# Fitting a minibinder to nicotinate-nucleotide pyrophosphorylase

A helix-borne tryptophan stands out in this site on nicotinate-nucleotide pyrophosphorylase [carboxylating] from Enterobacteriaceae. Around it, helices and strands form a largely nonpolar surface with charged edges.

Target sequence: MPPRRYNPDTRRDELLERINLDIPGAVAQALREDLGGTVDANNDITAKLLPENSRSHATVITRENGVFCGKRWVEEVFIQLAGDDVTIIWHVDDGDVINANQSLFELEGPSRVLLTGRTHCA

Starting minibinder, 87 residues: MDDEDEFYEAAIEAMLEQAQFFAALGPDDDKAVKKFRRAFKEFKKNSNGGPKEKYLFLLRVFAKFLIKLLFDLRINGLDDEEEEEEG

Folding the sequences together gives this model.
Amino acid sequence: MPPRRYNPDTRRDELLERINLDIPGAVAQALREDLGGTVDANNDITAKLLPENSRSHATVITRENGVFCGKRWVEEVFIQLAGDDVTIIWHVDDGDVINANQSLFELEGPSRVLLTGRTHCA
Amino acid sequence: MDDEDEFYEAAIEAMLEQAQFFAALGPDDDKAVKKFRRAFKEFKKNSNGGPKEKYLFLLRVFAKFLIKLLFDLRINGLDDEEEEEEG
Repeated sequence: MPPRRYNPDTRRDELLERINLDIPGAVAQALREDLGGTVDANNDITAKLLPENSRSHATVITRENGVFCGKRWVEEVFIQLAGDDVTIIWHVDDGDVINANQSLFELEGPSRVLLTGRTHCA
Repeated sequence: MDDEDEFYEAAIEAMLEQAQFFAALGPDDDKAVKKFRRAFKEFKKNSNGGPKEKYLFLLRVFAKFLIKLLFDLRINGLDDEEEEEEG
């Protein structure tokens, strides 16, 4: 019989760590597929209408009660879009109980980067 | 059935939990949520791969969903508009 070391609770930590290790590759592939090589802010015509040093601030709010998860997913999306040009200000961590209308995190960064993500999702 | 297959089947379930959390951030009829559910149904219908291949596909589909959803959410300071896409 296999040892009881494969307790589902212990394995959940392993599952989440495996998912975290796979996030960078999945995000990179998704950006290539969804944006089709149009992610470069220098090539976005709408972004070029903005002042080069223009910055935006955004707040992401939950609509429902729940338990937060997926911090690494959000971080990796913006790392790949903008490196250290976008700052994420976290109000929650994985596993935190959250309530409707609660702020989860804020984004600060170049408007060209933040608009590029929205413009290219269409 | 080996331990690797069982592990990736559990990883699929964990990914579905994360996907459901993010889907609840938006309206029930959000276009990104609908596209994710459709893509996952097509994956289940046509998959001949093992659990690891299914897990990797789910990661890709979820990553696309998440990117779209993050920009569909009502983010103060960027844009309050709901974007409607012809599907």

All structures and changes in binding described here are computed, and none has been checked by experiment.

The binder meets the target mainly through its helices 1 and 3. Every swap is in the binder, and each mutant is compared with the baseline, the best design so far. Swaps carry forward only where stated.

## Along the binder's contact helices

K68 in helix 3 has no stable partner, and N76 only brushes target H57 and A58. What do K68V and N76T do together?

Prediction: The pair is expected to impair binding. V68 rests on target C121 and T76 grazes target T59, while binder K64 stops packing against target E33. These small shifts do not clearly explain the result.

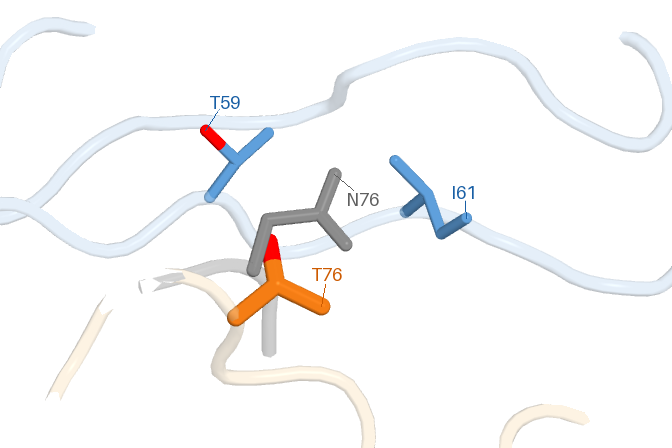
N76T beside target T59 and I61, with the old side chain gray, the new one orange and target residues blue. The close-ups each come from a single predicted structure, whose polar contacts are dashed; the description keeps to bonds found in a majority of the models.

E17 in helix 1 forms a salt bridge with target R12. How does E17D fare?

Prediction: This swap is predicted to impair binding. D17 loses the bridge and merely skims target C69. Aspartate keeps the charge but is one carbon shorter, so it probably cannot reach the arginine.

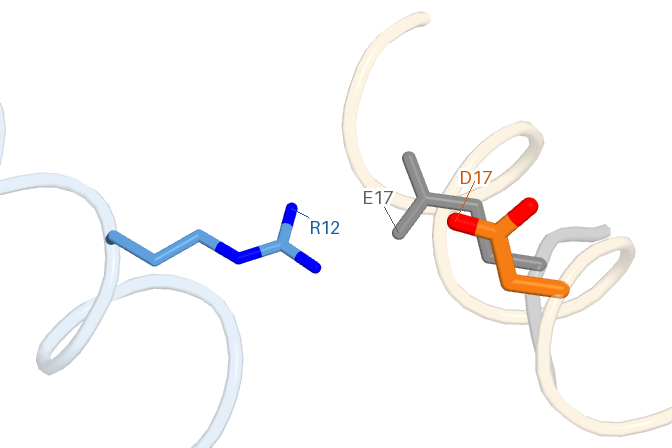
E17D with target R12.

F21 in helix 1 lies against target V67, F68, C69 and I98, and F71 in helix 3 against target F78, L81 and G117. What follows from F21Y with F71E?

Prediction: Modelled binding is impaired. Y21 retains only target V67 and C69, E71 turns to target R118, and binder Q18 loses its hydrogen bond to target W73. Polar groups plausibly suit these greasy patches poorly, though the swaps cannot be judged separately.

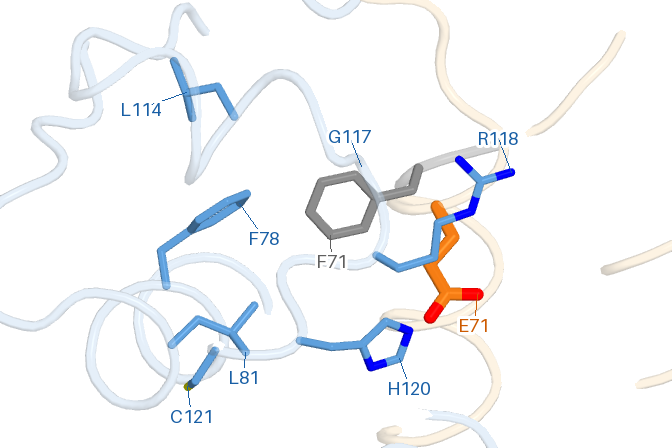
F71E among target residues including F78, L81, G117 and R118.

What about K68R alone, at the helix 3 lysine that lacks a lasting contact?

Prediction: Binding is expected to stay about the same. R68 just reaches target D34. Elsewhere, binder R74 meets target L107 and binder F21 leaves target V67. Trading one long, positive side chain for another probably matters little here.

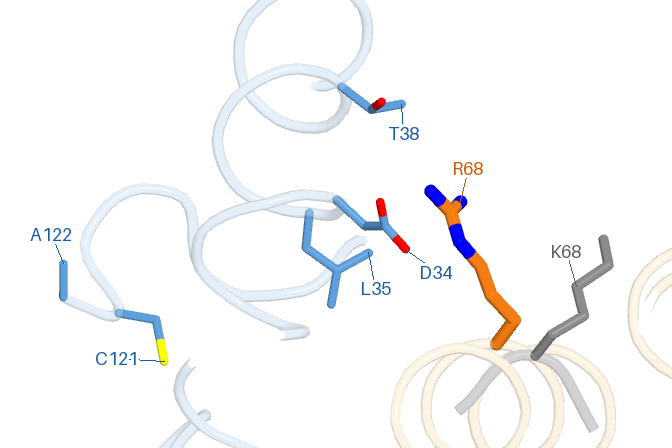
K68R near target D34, L35 and C121.

## Around the tryptophan and helix 1

M15 in helix 1 touches target I19 and W73, while A63 in helix 3 touches target A26 and W73. How do M15Y and A63L affect binding?

Prediction: They are predicted to impair it severely. The mutant cannot be placed reliably, so its contacts are unknown. Extra bulk beside the tryptophan may hold the helices off the target, and either swap could be responsible.

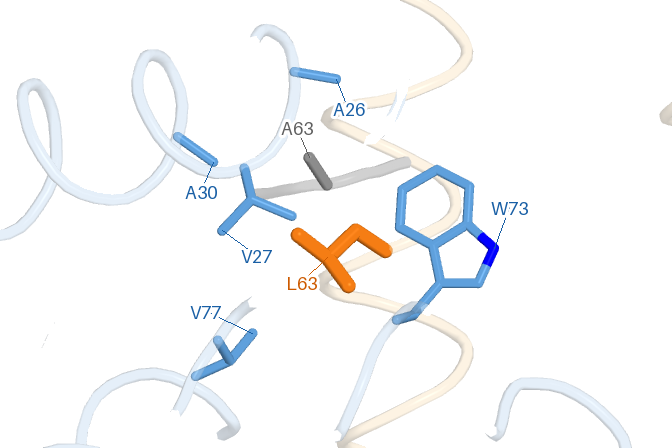
A63L with target A26, V27, A30, W73 and V77.

In helix 1, F22 covers target C69, G70 and V74, and L25 meets target T62 and L104. What happens with F22E and L25M?

Prediction: Computed binding is greatly impaired, and no dependable arrangement of the complex emerges. Burying a carboxylate in place of an aromatic ring is a likely cost, although the methionine may contribute.

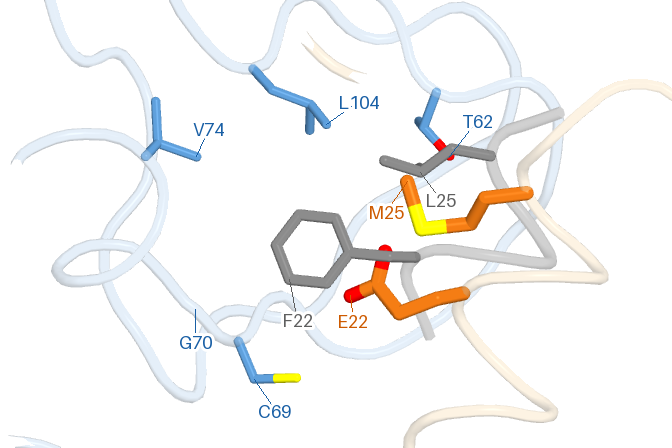
F22E and L25M, overlaid on the baseline's pose, with target T62, C69, G70, V74 and L104.

Y55 in helix 3 leans on target I19 and D22 and hydrogen-bonds to the latter, while F21 occupies the patch around target F68. What comes of F21I with Y55F?

Prediction: This mutant is expected to impair binding sharply, and its position on the target is uncertain. Phenylalanine lacks the hydroxyl for that hydrogen bond, and branched isoleucine cannot mimic a flat ring. Either loss could matter.

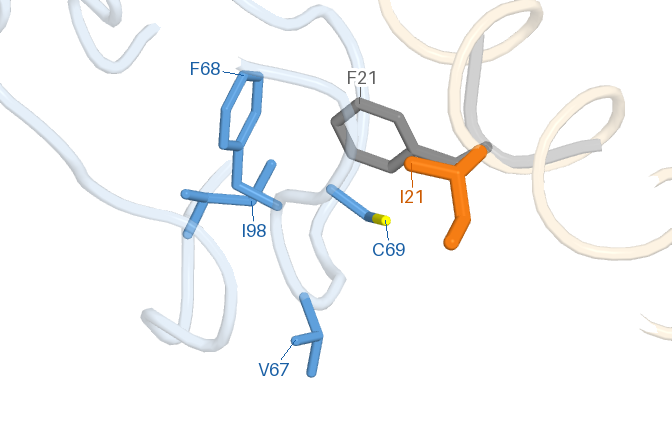
F21I with target V67, F68, C69 and I98.

F62 in helix 3 sits against target W73, and M15 spans target I19 and W73. What is the effect of M15I plus F62G?

Prediction: The combination is predicted to impair binding. I15 touches only target I19, G62 has no lasting contact, and binder L25 comes away from target T62 and L104. Glycine removes a ring and tends to destabilize helices, a plausible cause that this pair does not isolate.

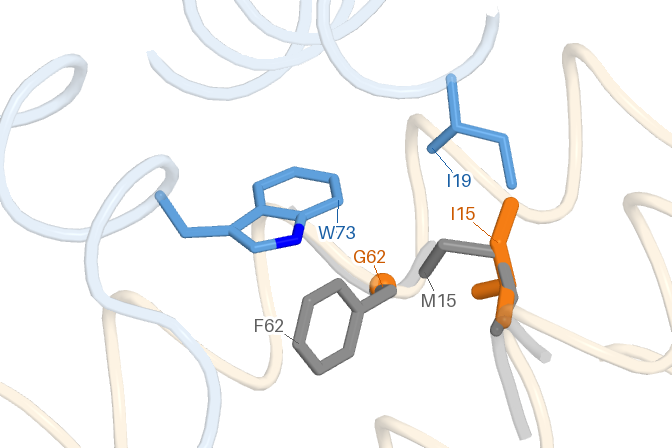
M15I and F62G beside target I19 and W73.

A11 in helix 1 lightly contacts target L15 and I19, and E17 pairs with target R12. Where do A11Y and E17Y lead?

Prediction: They impair modelled binding. Y11 lies along target L15 and R18, hydrogen-bonding to the arginine, and Y17 meets target C69. However, the salt bridge disappears, binder F7 leaves target R18, and binder Y55 leaves target I19. The new contacts apparently fail to repay those losses.

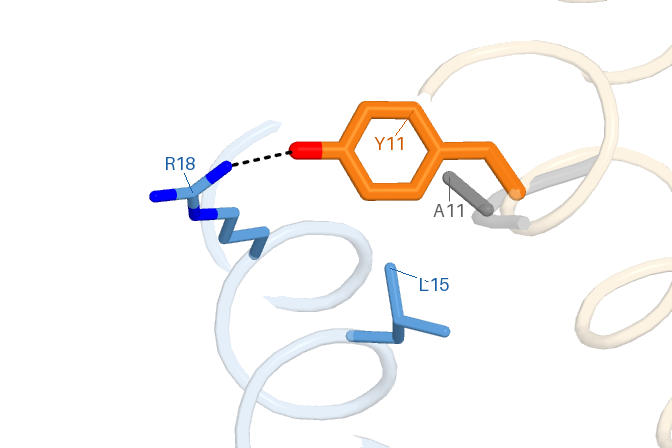
A11Y with target L15 and R18.

## The end of helix 3 and the nearby loops

R74, late in helix 3, makes only glancing contact with target T59. What does R74M do?

Prediction: The swap is predicted to improve binding, and this mutant becomes the baseline. M74 nestles among target A58, F78, L107 and L114. A flexible, uncharged side chain probably suits this hydrophobic pocket better than arginine, whose charge is costly to bury. Salt bridges also appear from binder E6 to target R11 and from binder K68 to target D34.

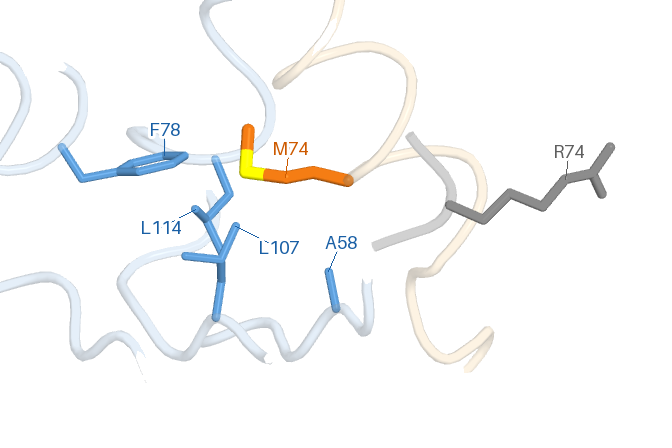
R74M with target A58, F78, L107 and L114, the earlier binder overlaid on the new pose.

A24 in helix 1 skims the target loop at R63 and E64. How does A24K compare?

Prediction: Computed binding is essentially unchanged. K24 rests against target E64 without forming a salt bridge, and a contact at this probably exposed edge may be worth little.

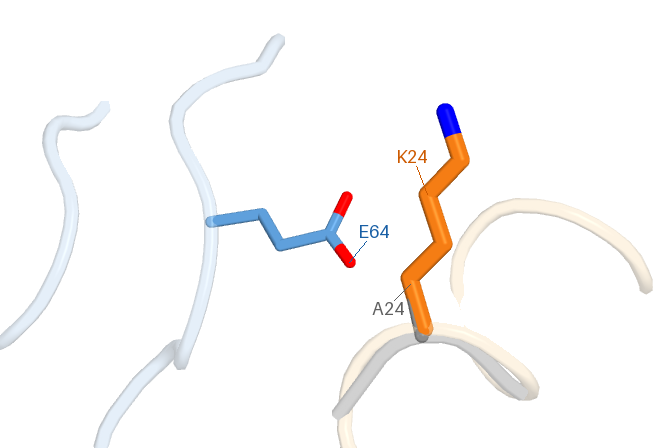
A24K beside target E64.

A63 faces target A26 and W73, while L78, just past helix 3, brushes target S56, H57, A58 and L115. What results from A63M and L78F?

Prediction: Together they are expected to impair binding. M63 adds target V27, and the new phenylalanine settles on target S56. Meanwhile, binder M15 loses target W73 and binder E17 loses its salt bridge. A larger residue at position 63 may nudge helix 1 out of place.

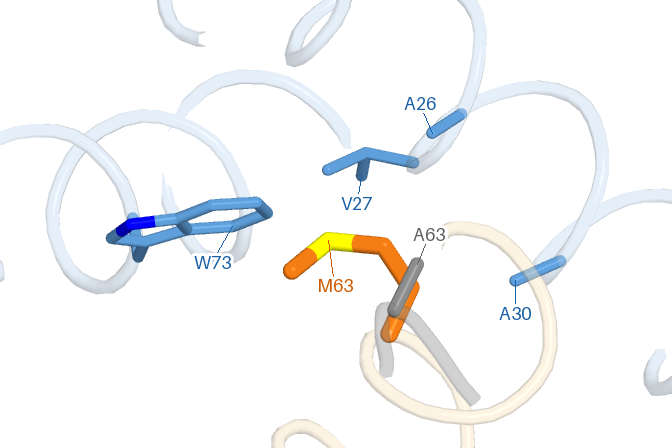
A63M with target A26, V27, A30 and W73.

With F62 against target W73 and L78 loosely beside the target strand around H57, what do F62Y and L78K bring?

Prediction: Impaired binding is the computed result. Y62 stays on the tryptophan, and K78 only grazes target H57. Binder E17 and K68 lose their salt bridges, and binder F21 loses target C69. These distant losses may explain the outcome, but which swap causes them is unclear.

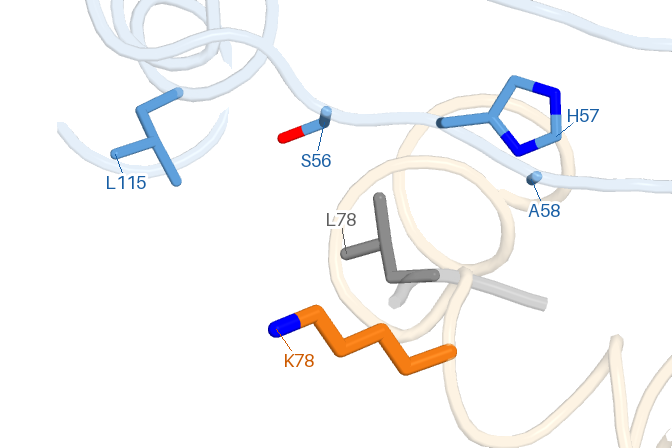
L78K near target S56, H57, A58 and L115.

D3, in the binder's opening loop, lightly touches target Y6, and F71 now contacts target L81 and G117. How does a mutant with D3E and F71Y behave?

Prediction: The swaps are predicted to impair binding. E3 finds no stable partner. Y71 hydrogen-bonds to the backbone of target G117 and R118 and reaches target C121, but leaves target L81. Binder L25 also loses target L104. The new bonds may not offset the cost of stripping water from the hydroxyl.

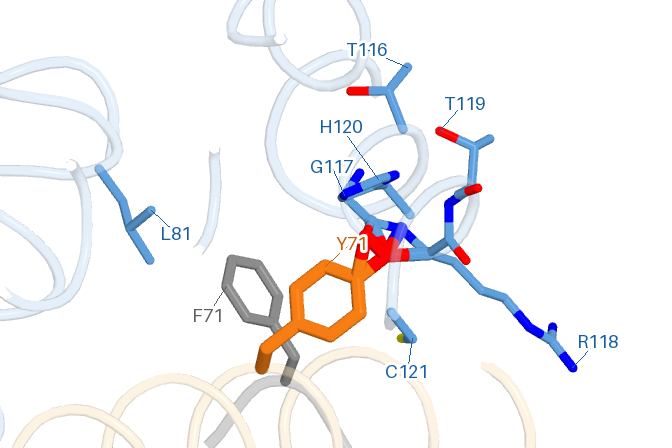
F71Y among target residues including L81, G117, R118 and C121.

## The target's helical face

F21 rests on target V67, F68, C69 and I98, and A63 on target A26 and W73. What happens when F21M accompanies A63Y?

Prediction: Binding is expected to be heavily impaired. M21 keeps only target F68 and C69. Y63 contacts target I23, V27, W73 and V77 and hydrogen-bonds to the tryptophan's backbone, yet binder G77 loses a backbone hydrogen bond to target T59. The tyrosine may wedge the surfaces apart, while the methionine covers less of its patch.

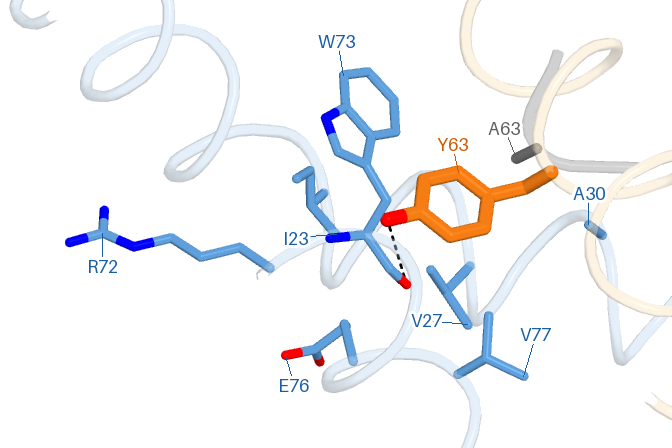
A63Y among target residues including I23, V27, W73 and V77.

Y55 touches target I19 and hydrogen-bonds to target D22. What does Y55P do alone?

Prediction: It is predicted to impair binding drastically, leaving no trustworthy model of the complex. Proline removes both ring and hydroxyl and can distort a helix, so the damage may involve folding as well as contact.

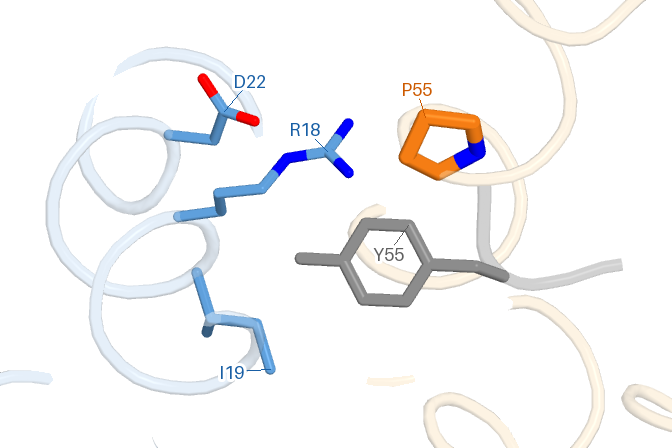
Y55P with target R18, I19 and D22.

One turn along helix 3, L59 meets target D22, A26 and W73. How does L59F turn out?

Prediction: Modelled binding holds roughly level. F59 keeps those neighbors and adds target I19 and I23, but binder Y55 loses target I19 and binder E6 loses its salt bridge. The ring seems mostly to redistribute contact.

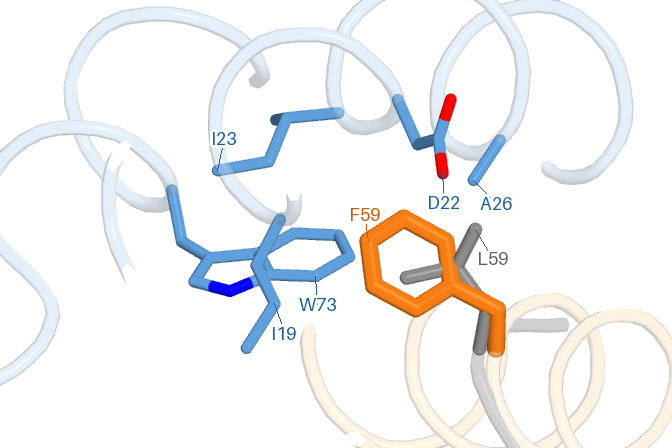
L59F with target I19, D22, I23, A26 and W73.

M15 lies against target I19 and W73, whereas E83 in helix 4 has no regular partner. What is the effect of M15I with E83K?

Prediction: The pair is predicted to improve binding, and both swaps carry forward. I15 contacts only target I19, K83 remains free, and binder A63 loses target W73, so the contacts do not explain the gain. Lysine might ease repulsion in the binder's acidic tail, or isoleucine might fit more snugly. The result also suggests that F62G was the liability in the earlier M15I mutant.

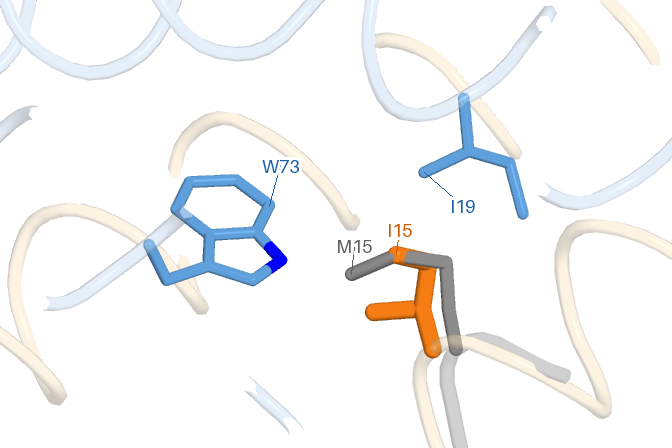
M15I beside target I19 and W73.

## The whole interface

The best design overall combines M15I, R74M and E83K, and its predicted binding is greatly improved over the start.

Final sequence: MDDEDEFYEAAIEAILEQAQFFAALGPDDDKAVKKFRRAFKEFKKNSNGGPKEKYLFLLRVFAKFLIKLLFDLMINGLDDEEKEEEG

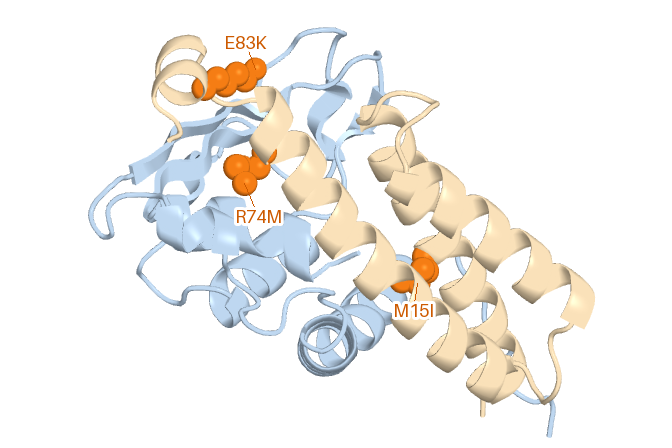
The final complex, with the target pale blue, the binder pale orange and the side chains changed by M15I, R74M and E83K as orange spheres.

What does this target want from a binder?

The predictions favor nonpolar side chains sized to their sites. The clearest case is methionine at binder position 74, in the pocket lined by target A58, L107 and L114. Binder L59, F62 and L66 surround target W73, and phenylalanine is also tolerated at 59. Paired swaps give weaker support for keeping phenylalanine at 21, 22, 62 and 71, a small residue at 63, and isoleucine at 15 together with lysine at 83.

At the edges, they favor polar groups that reach their partners: glutamate at 17 for target R12 and tyrosine at 55 for target D22. They argue against bulk at 63, polar replacements for the interface phenylalanines, and glycine or proline in place of helix 3's aromatic residues. Added contacts bring little predicted benefit when they displace existing ones.